# Substitutions in a minibinder against a YezG family immunity protein

The target is an immunity protein of the YezG family, from Gammaproteobacteria.

Target sequence: MRSVDDIYMSLAQGIKVSIKDSWSMAWINASVLEDTGGIDGEYISSGSDDVKFFSVEDQAFDDFEELHEIMAGDGNVKWNRAKFTLYPTGKFSIDFEWDQALADEVEANS

Starting binder sequence: QELPEDRRYTKFWARSPGGKRLVLTVSEDGRLERIEADPALRDAEGAELVREMFPKAGAELPITEAEALAALRKLRQ

Predicted structure:
């Protein structure tokens, strides 16, 4: 199992290789339920206020699965949404959330 | 086939107990645009998932995030 830092570097590399435009900020939105989930990618092109989209590479599935597994075992951190944000300088942040409405809707459709 | 890049596409993934992966690409209006599967999964498991996701009209019924995630959890069972 990779370290958290290795996972973050993998997410960052995936963003960098996927966006073919010049960009000033990019992010991945993830919903994660153990070994299933959903992701999309968005960015702001340089000199624009408009949000554009990119196709997130499949490596991100493994990245978020592994991150979720690590954090579930580490202090009982519970989340089902994550947002990984990257700047062209290499600066990044990640935000986690527990979305109860999502959890309830998933159960209702199971 | 190339999908238009001017809109959001969400990739949903699942891993079966055997480690096989299925990826569904869904447009922001809920249409299933692409299915990518491990070749071994495409037999019965992939076909069953598609029937569960689109029971009545195939690609015409929109699917929500919660519906996609709930359907994909069944690959673990």
């Amino acid at each position: 199992m990779r370290s958290v830092d290795d996972i973050y570097m993998s997410l960052a590399q995936g963003i960098k290789v996927s966006i073919k435009d010049s960009w000033s900020m990019a992010w991945i939105n993830a919903s994660v339920l153990e070994d299933t989930g959903g992701i999309d990618g968005e960015y702001i092109s340089s000199g624009s206020d408009d949000v554009k989209f990119f196709s997130v590479e499949d490596q991100a599935f493994d990245d978020f699965e592994e991150l979720h597994e690590i954090m579930a075992g580490d202090g009982n951190v519970k989340w089902n949404r994550a947002k990984f944000t990257l700047y062209p300088t290499g600066k990044f942040s990640i935000d986690f959330e527990w979305d109860q409405a999502l959890a309830d809707e998933v159960e209702a459709n199971s | 086939q190339e999908l238009p890049e001017d809109r959001r596409y969400t990739k949903f993934w699942a891993r079966s107990p055997g480690g096989k992966r299925l990826v569904l690409t869904v447009s922001e209006d809920g249409r299933l645009e692409r299915i990518e599967a491990d070749p071994a999964l495409r037999d019965a498991e992939g076909a069953e998932l598609v029937r569960e996701m689109f029971p009545k009209a195939g690609a015409e019924l929109p699917i929500t995030e919660a519906e996609a995630l709930a359907a994909l959890r069944k690959l673990r069972q």

All structures and binding outcomes described here are computed predictions, not measurements.

## Design 1: E65W

Would E65W, in the binder's second helix, help or hurt the predicted interaction with the target?

Result: Hurt. In the parent sequence (the best design so far, here the starting one), E65 forms a hydrogen bond with target S31 and a salt bridge with target R81, and rests against target L102. Tryptophan, bulky and uncharged, keeps none of these. The binder also shifts, losing the packing of its T10 and A66. The substitution is discarded.

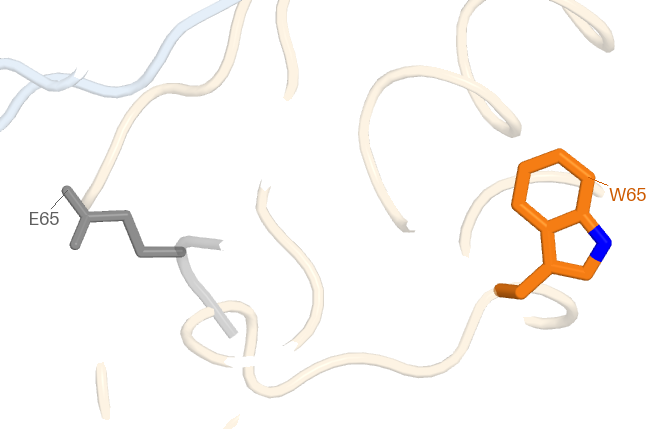
E65W, with the old binder overlaid on the new pose, the old side chain gray and the new one orange; target residues, blue in close-ups, are too distant to appear. Dashes in these pictures mark polar contacts in a single prediction; the text goes by what most predictions agree on, which may be fewer bonds.

## Design 2: A66K

How does A66K alter the way the binder recognises the target?

Result: Predicted recognition worsens. Binder A66, in the second helix, fits against target E105 and V106. Lysine touches only E105 and forms no salt bridge with it. The binder's E65, L69 and T10 each lose a packing contact, although its R73 and R76 each gain one. A long side chain probably disturbs the close fit between the helices, and A66 stays.

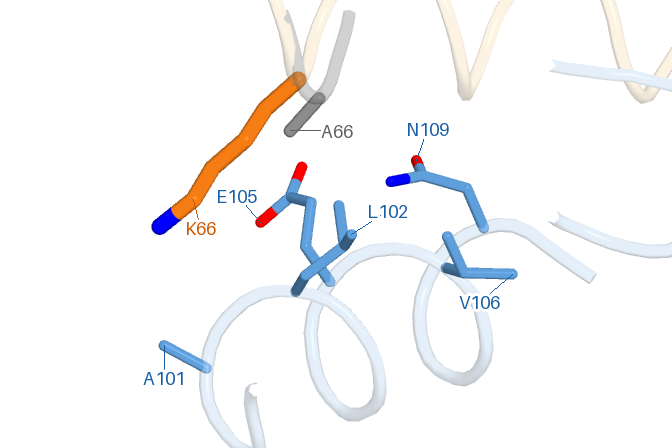
A66K with target A101, L102, E105, V106 and N109.

## Design 3: L69F

If we swap in L69F, is the binder expected to hold onto the target any differently?

Result: Yes, its hold weakens. Binder L69 reaches from the second helix into a hydrophobic patch formed by target L33, G37, L102 and V106. Phenylalanine keeps these neighbours and also meets target S31, T36 and G38. More contact need not mean a better fit: the rigid ring may crowd a space that suits leucine. L69 is retained.

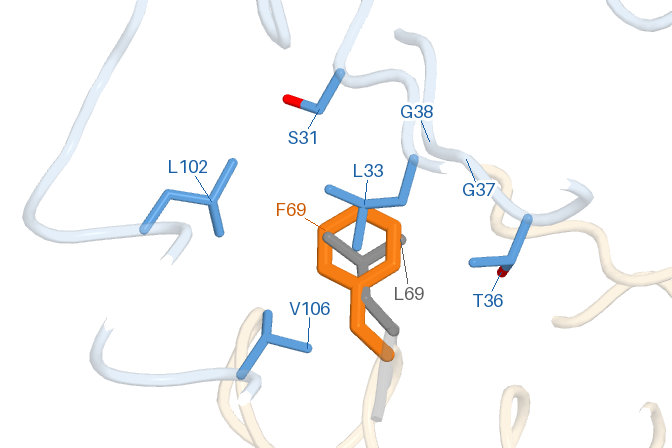
L69F with target S31, L33, T36, G37, G38, L102 and V106.

## Design 4: L72V

Would L72V help or hurt the modelled interaction?

Result: Hurt. Binder L72, in the second helix, only grazes target T36, whereas valine settles against it, so the contacts do not explain the decline. One possibility is that valine, which branches close to the backbone, supports the helix less well than leucine. The parent sequence stands.

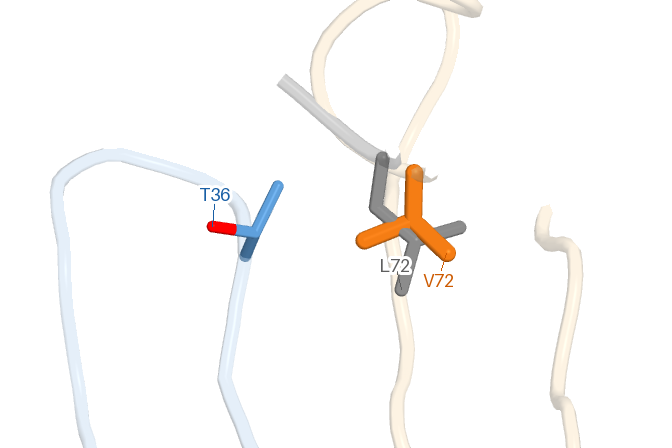
L72V beside target T36.

## Design 5: R8Y

What does R8Y do to recognition of the target?

Result: Recognition is predicted to worsen. Binder R8, in the loop before the first strand, lies against target D40 and F53 and forms a salt bridge with target E42. Tyrosine keeps the packing and trades the salt bridge for a hydrogen bond to D40. Binder T10 also loses contact with target G38, while binder R73 gains contact with target T36. The ring may sit awkwardly at the entrance to the strand. R8 stays.

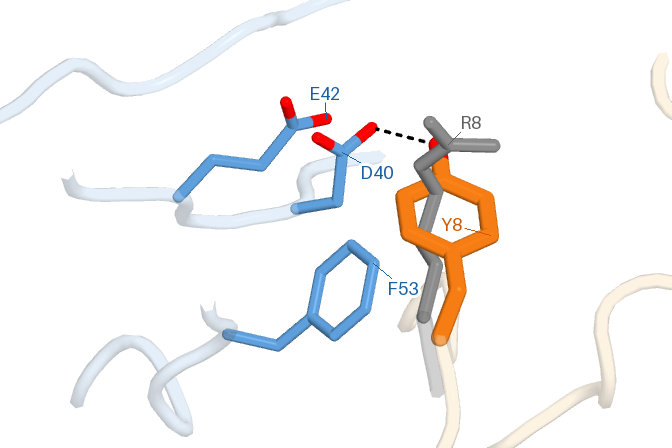
R8Y with target D40, E42 and F53.

## Design 6: E65N

With E65N in place, does the binder hold onto the target any differently?

Result: Yes, its predicted hold is weaker. Asparagine is shorter than glutamate and neutral, and it loses the contacts with target S31, R81 and L102. Since both a small and a large replacement fare worse, glutamate's reach and negative charge probably matter here. The binder keeps E65.

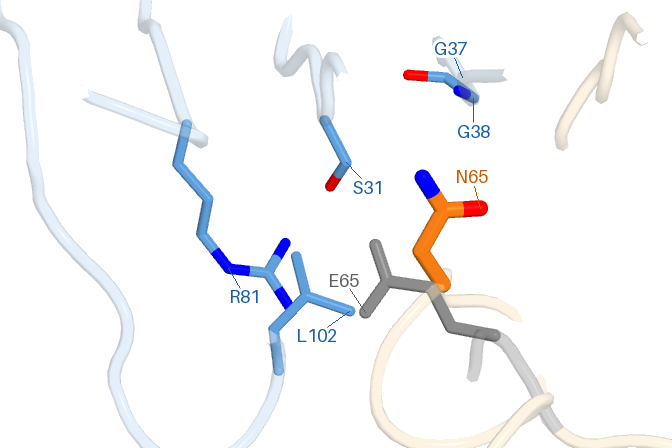
E65N with target S31, G37, G38, R81 and L102.

## Design 7: A14G

Is A14G predicted to help or hurt the interaction?

Result: Help. Position 14, in the binder's first strand, only brushes target D35 and T36 as either alanine or glycine. Next door, binder R15 gains a hydrogen bond to the backbone of target D35, while binder R76 stops packing against that residue. Glycine's small size and flexibility may let the strand settle more comfortably along the target. A14G becomes part of the parent sequence.

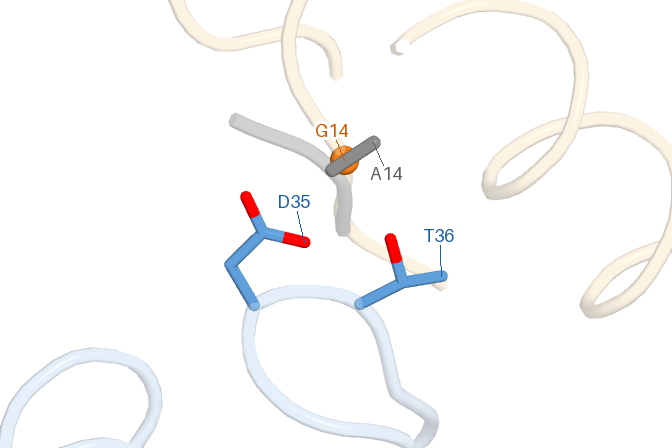
A14G with target D35 and T36.

## Design 8: Y9L

How does Y9L alter recognition of the target?

Result: Predicted recognition is essentially unchanged. In the binder's first strand, both tyrosine and leucine make only glancing contact with target I39 and D40, so the ring seems to add little. Binder R15 loses its new hydrogen bond and binder L72 its contact with target T36, at no evident cost. Y9L is not carried forward.

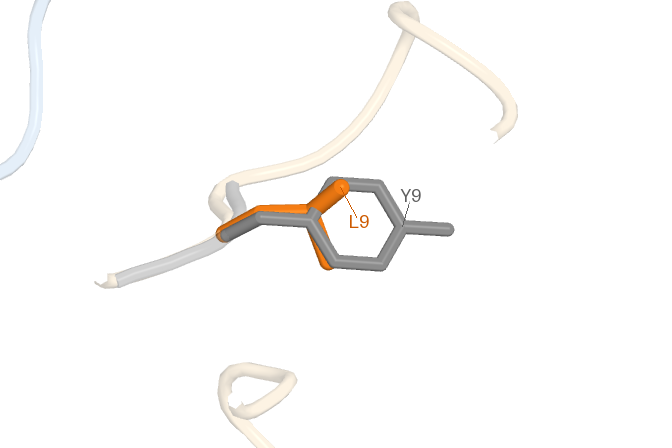
Y9L, with no target residue near enough to be drawn.

## Design 9: G18S

If we swap in G18S, does the binder's modelled hold change?

Result: Not really; it is much as before. Position 18 lies in a binder loop, where neither glycine nor serine makes lasting contact with the target. The extra hydrogen bond from binder R15 to target D35 again disappears, which suggests that it does not by itself explain the benefit of A14G. G18 stays.

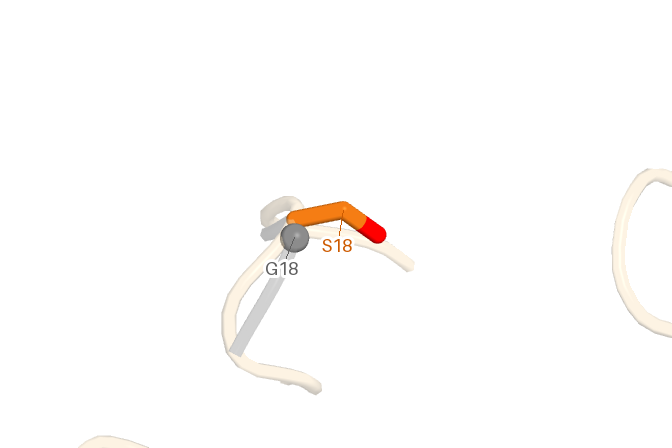
G18S, with no target residue within drawing distance.

## Design 10: R8I

Would R8I help or hurt the predicted interaction?

Result: Neither, really. In the current parent sequence, R8 forms salt bridges with target D40 and E42 and leans on target D40 and F53. Isoleucine gives up both bridges but packs against all three residues. The charge thus appears dispensable, and its loss alone is unlikely to explain R8Y. The parent sequence is retained.

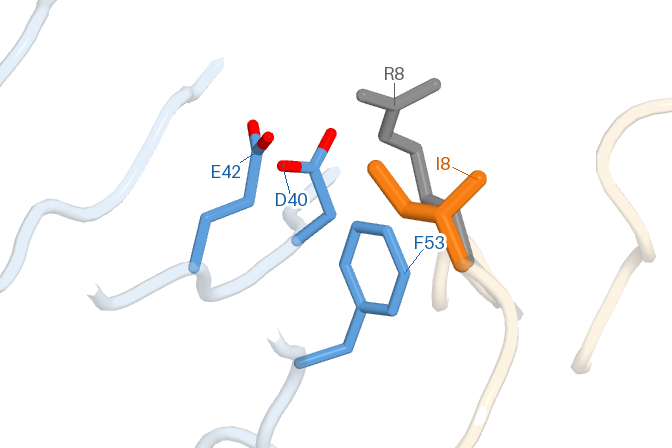
R8I with target D40, E42 and F53.

## Design 11: E67D

How does E67D change the way the binder recognises the target?

Result: Computed recognition stays about the same. Binder E67, in the second helix, scarcely reaches target N109, while the shorter aspartate forms a hydrogen bond with it. Such a bond may gain little because it replaces bonds to water, and aspartate is generally less suited to helices. E67 stays.

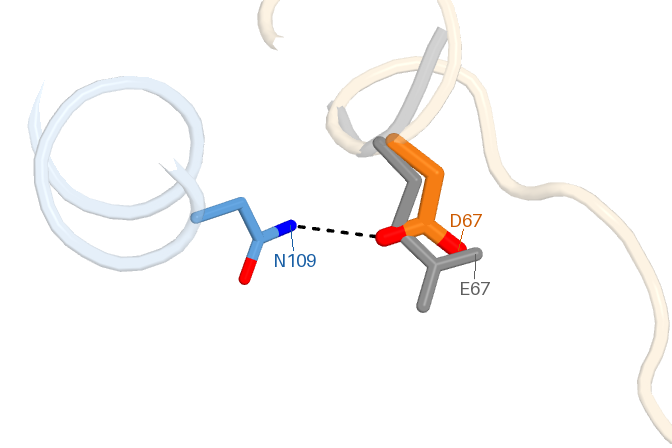
E67D beside target N109.

## Design 12: F12Y

Is the F12Y variant expected to grip the target any differently?

Result: Not really. Binder F12, in the first strand, lies over target G38, whose lack of a side chain leaves room for a ring. Tyrosine makes the same contact, and its added hydroxyl finds no hydrogen-bonding partner on the target. The substitution is set aside.

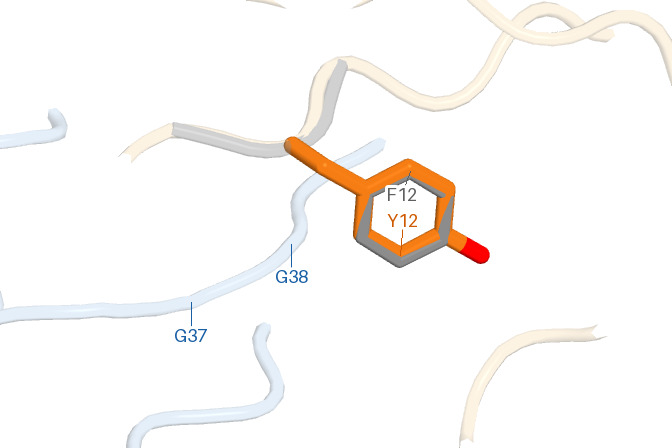
F12Y with target G37 and G38.

## Design 13: R7Y

Would R7Y help or hurt the computed interaction?

Result: Neither. Arginine and tyrosine alike only skim target F53 from this binder loop, so no real aromatic stacking develops. Binder R8 loses its salt bridge with target E42, and binder R15 its extra hydrogen bond to target D35, apparently without penalty. R7 is kept.

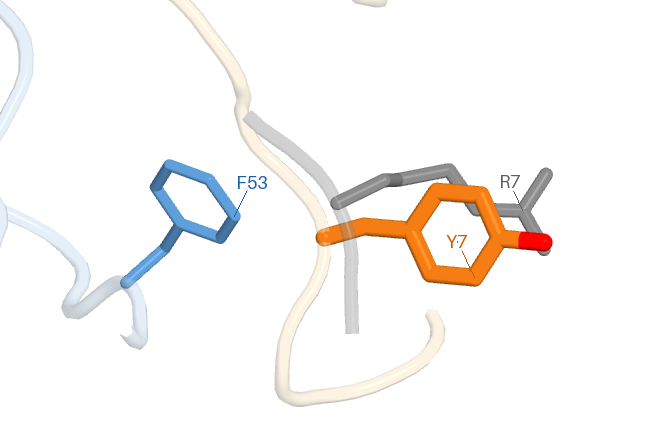
R7Y beside target F53.

## Design 14: R8M

How does R8M affect recognition of the target?

Result: Recognition is predicted to stay much the same. Methionine preserves arginine's packing against target D40 and F53, without the salt bridges to target D40 and E42. Together with R8I, this suggests that a non-aromatic side chain covering the patch is enough, although tyrosine was tried on an earlier parent sequence. R8 remains.

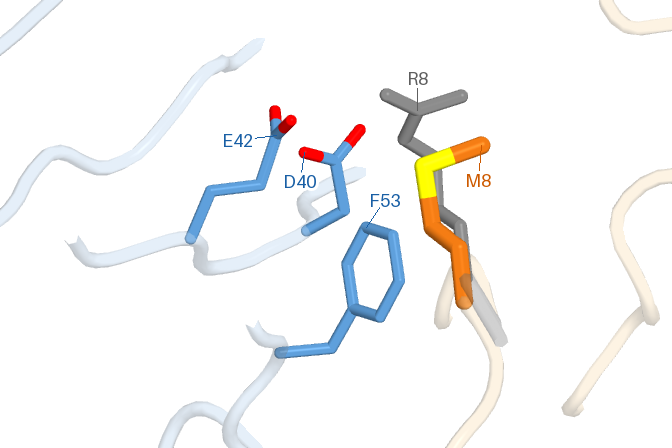
R8M with target D40, E42 and F53.

## Design 15: E36R

If we swap in E36R, does the binder hold onto the target any differently?

Result: Yes, it is predicted to hold on better. Binder E36, in the third strand, places a negative charge near the equally negative target D58. Arginine turns that pairing into a salt bridge. Meanwhile, binder K11 loses its own bridge to D58, and binder R15 loses its bridge to target E65 and its extra hydrogen bond to target D35. Replacing repulsion with attraction probably outweighs these losses. E36R joins A14G in the parent sequence.

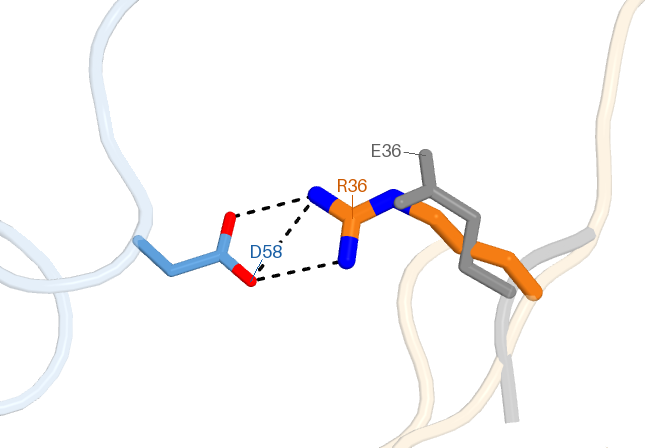
E36R beside target D58.

## Design 16: R7Q

Is R7Q expected to help or hurt the interaction?

Result: Neither, really. Glutamine, like arginine, makes only marginal contact with target F53, and elsewhere binder K74 loses its packing against target S110. Charged, aromatic and neutral polar residues fare alike at binder position 7, so it probably contributes little. The parent sequence stands.

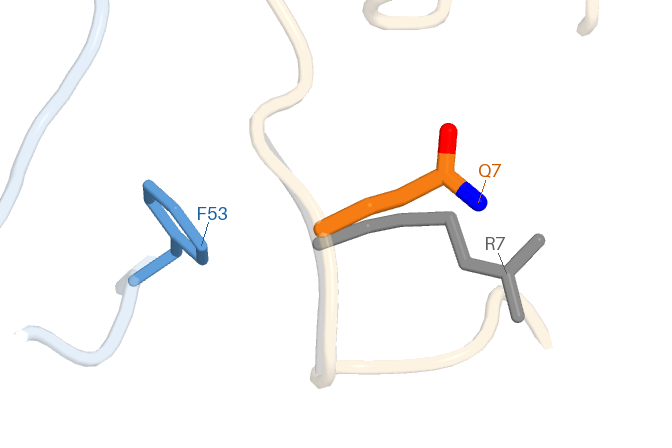
R7Q beside target F53.

## Design 17: A68I

How does A68I alter the way the binder recognises the target?

Result: Predicted recognition becomes far worse. Neither alanine nor isoleucine at this position in the second helix has a stable contact with the target, yet the binder shifts. Its E65 loses the bonds to target S31 and R81, and its T10 leaves target G38. New bonds from binder K11 to target D58, and from binder R15 to target D35 and D62, do not compensate. The bulkier, branched side chain may disturb the binder's own packing and displace the helix. A68 stays.

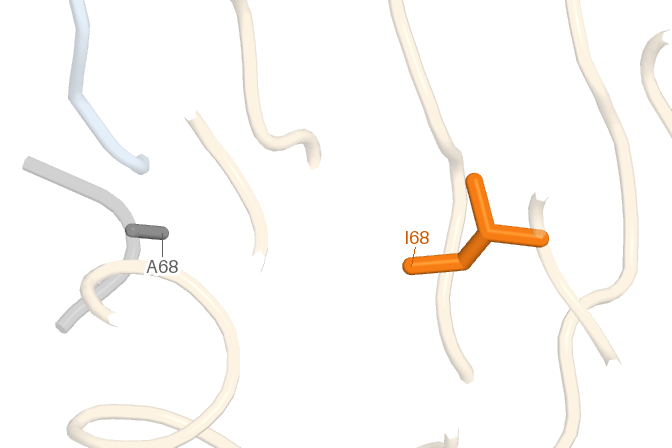
A68I, with the old binder overlaid on the new pose and no target residue close enough to show.

## Design 18: A59H

With A59H in place, is the binder's predicted hold any different?

Result: Not really. Position 59 sits in a binder loop, and neither alanine nor histidine engages the target consistently. The loop presumably has room for the larger residue, and only the contact between binder K74 and target S110 is lost. A59H is not adopted.

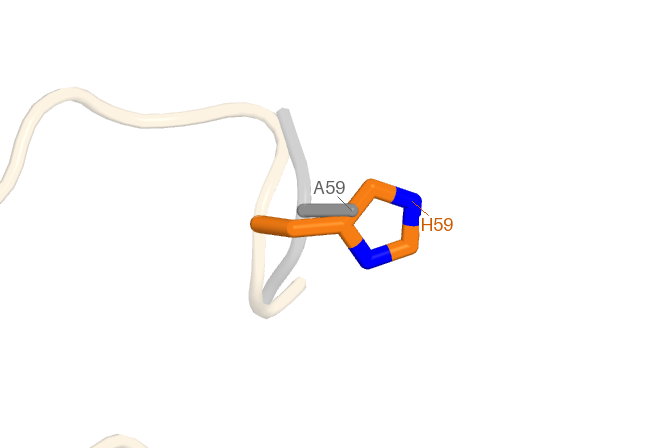
A59H, with no target residue near enough to appear.

## Design 19: K11H

Would K11H help or hurt the modelled interaction?

Result: Neither, really. Binder K11, in the first strand, pairs backbone to backbone with target I39, forms hydrogen bonds with target S55 and the backbone of target V56, and rests on target F61. Histidine keeps everything except the bond to V56, which probably explains why it serves about as well. K11 is retained.

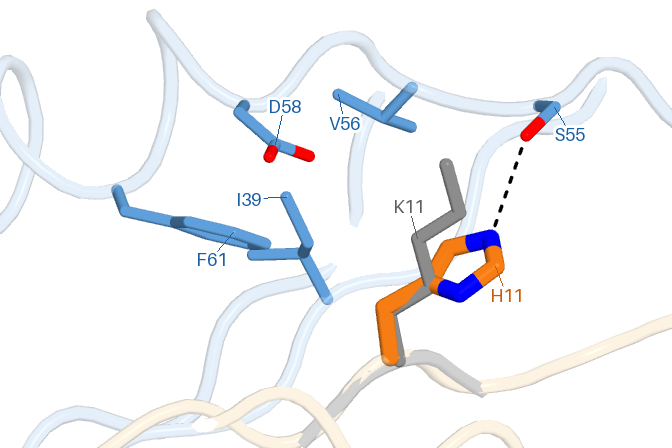
K11H with target I39, S55, V56, D58 and F61.

## The final design

The best design carries A14G and E36R. It is predicted to bind far better than the starting sequence, and its interface is modelled with confidence.

Final binder sequence: QELPEDRRYTKFWGRSPGGKRLVLTVSEDGRLERIRADPALRDAEGAELVREMFPKAGAELPITEAEALAALRKLRQ

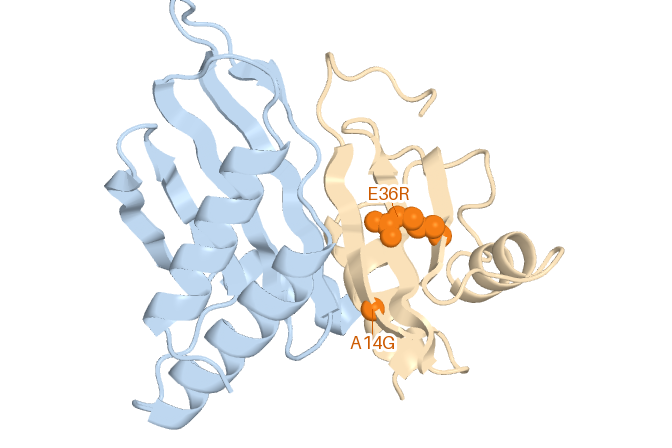
The whole final complex, with the target pale blue, the binder pale orange and the substitutions A14G and E36R marked by orange spheres.

## What this target wants from a binder

The predictions favor a binder that engages the target with both a strand and a helix. In the binder's first strand, K11 and W13 pair with the backbone of target I39 and G37, while T10 and F12 cover target G38. Binder W13, R21 and V23 gather around target F61, though none of the three was varied. Histidine is tolerated at binder position 11, tyrosine is tolerated at 12, and glycine is preferred to alanine at 14. In the third strand, position 36 does better with positive arginine than with negative glutamate opposite target D58.

Along the binder's second helix, the predictions favor glutamate at 65 to reach target S31 and R81, small alanines at 66 and 68, and leucines at 69 and 72. Binder R73 and R76, also unvaried, form salt bridges with acidic target residues. At binder loop position 8, arginine, isoleucine and methionine all serve, and the substitutions tried at 7, 9, 18, 59 and 67 make little difference.

The predictions argue against giving up binder E65, and against tyrosine at 8, lysine at 66, phenylalanine at 69 or valine at 72. Most strongly, they argue against the added bulk of isoleucine at 68, even though that position makes no lasting contact with the target.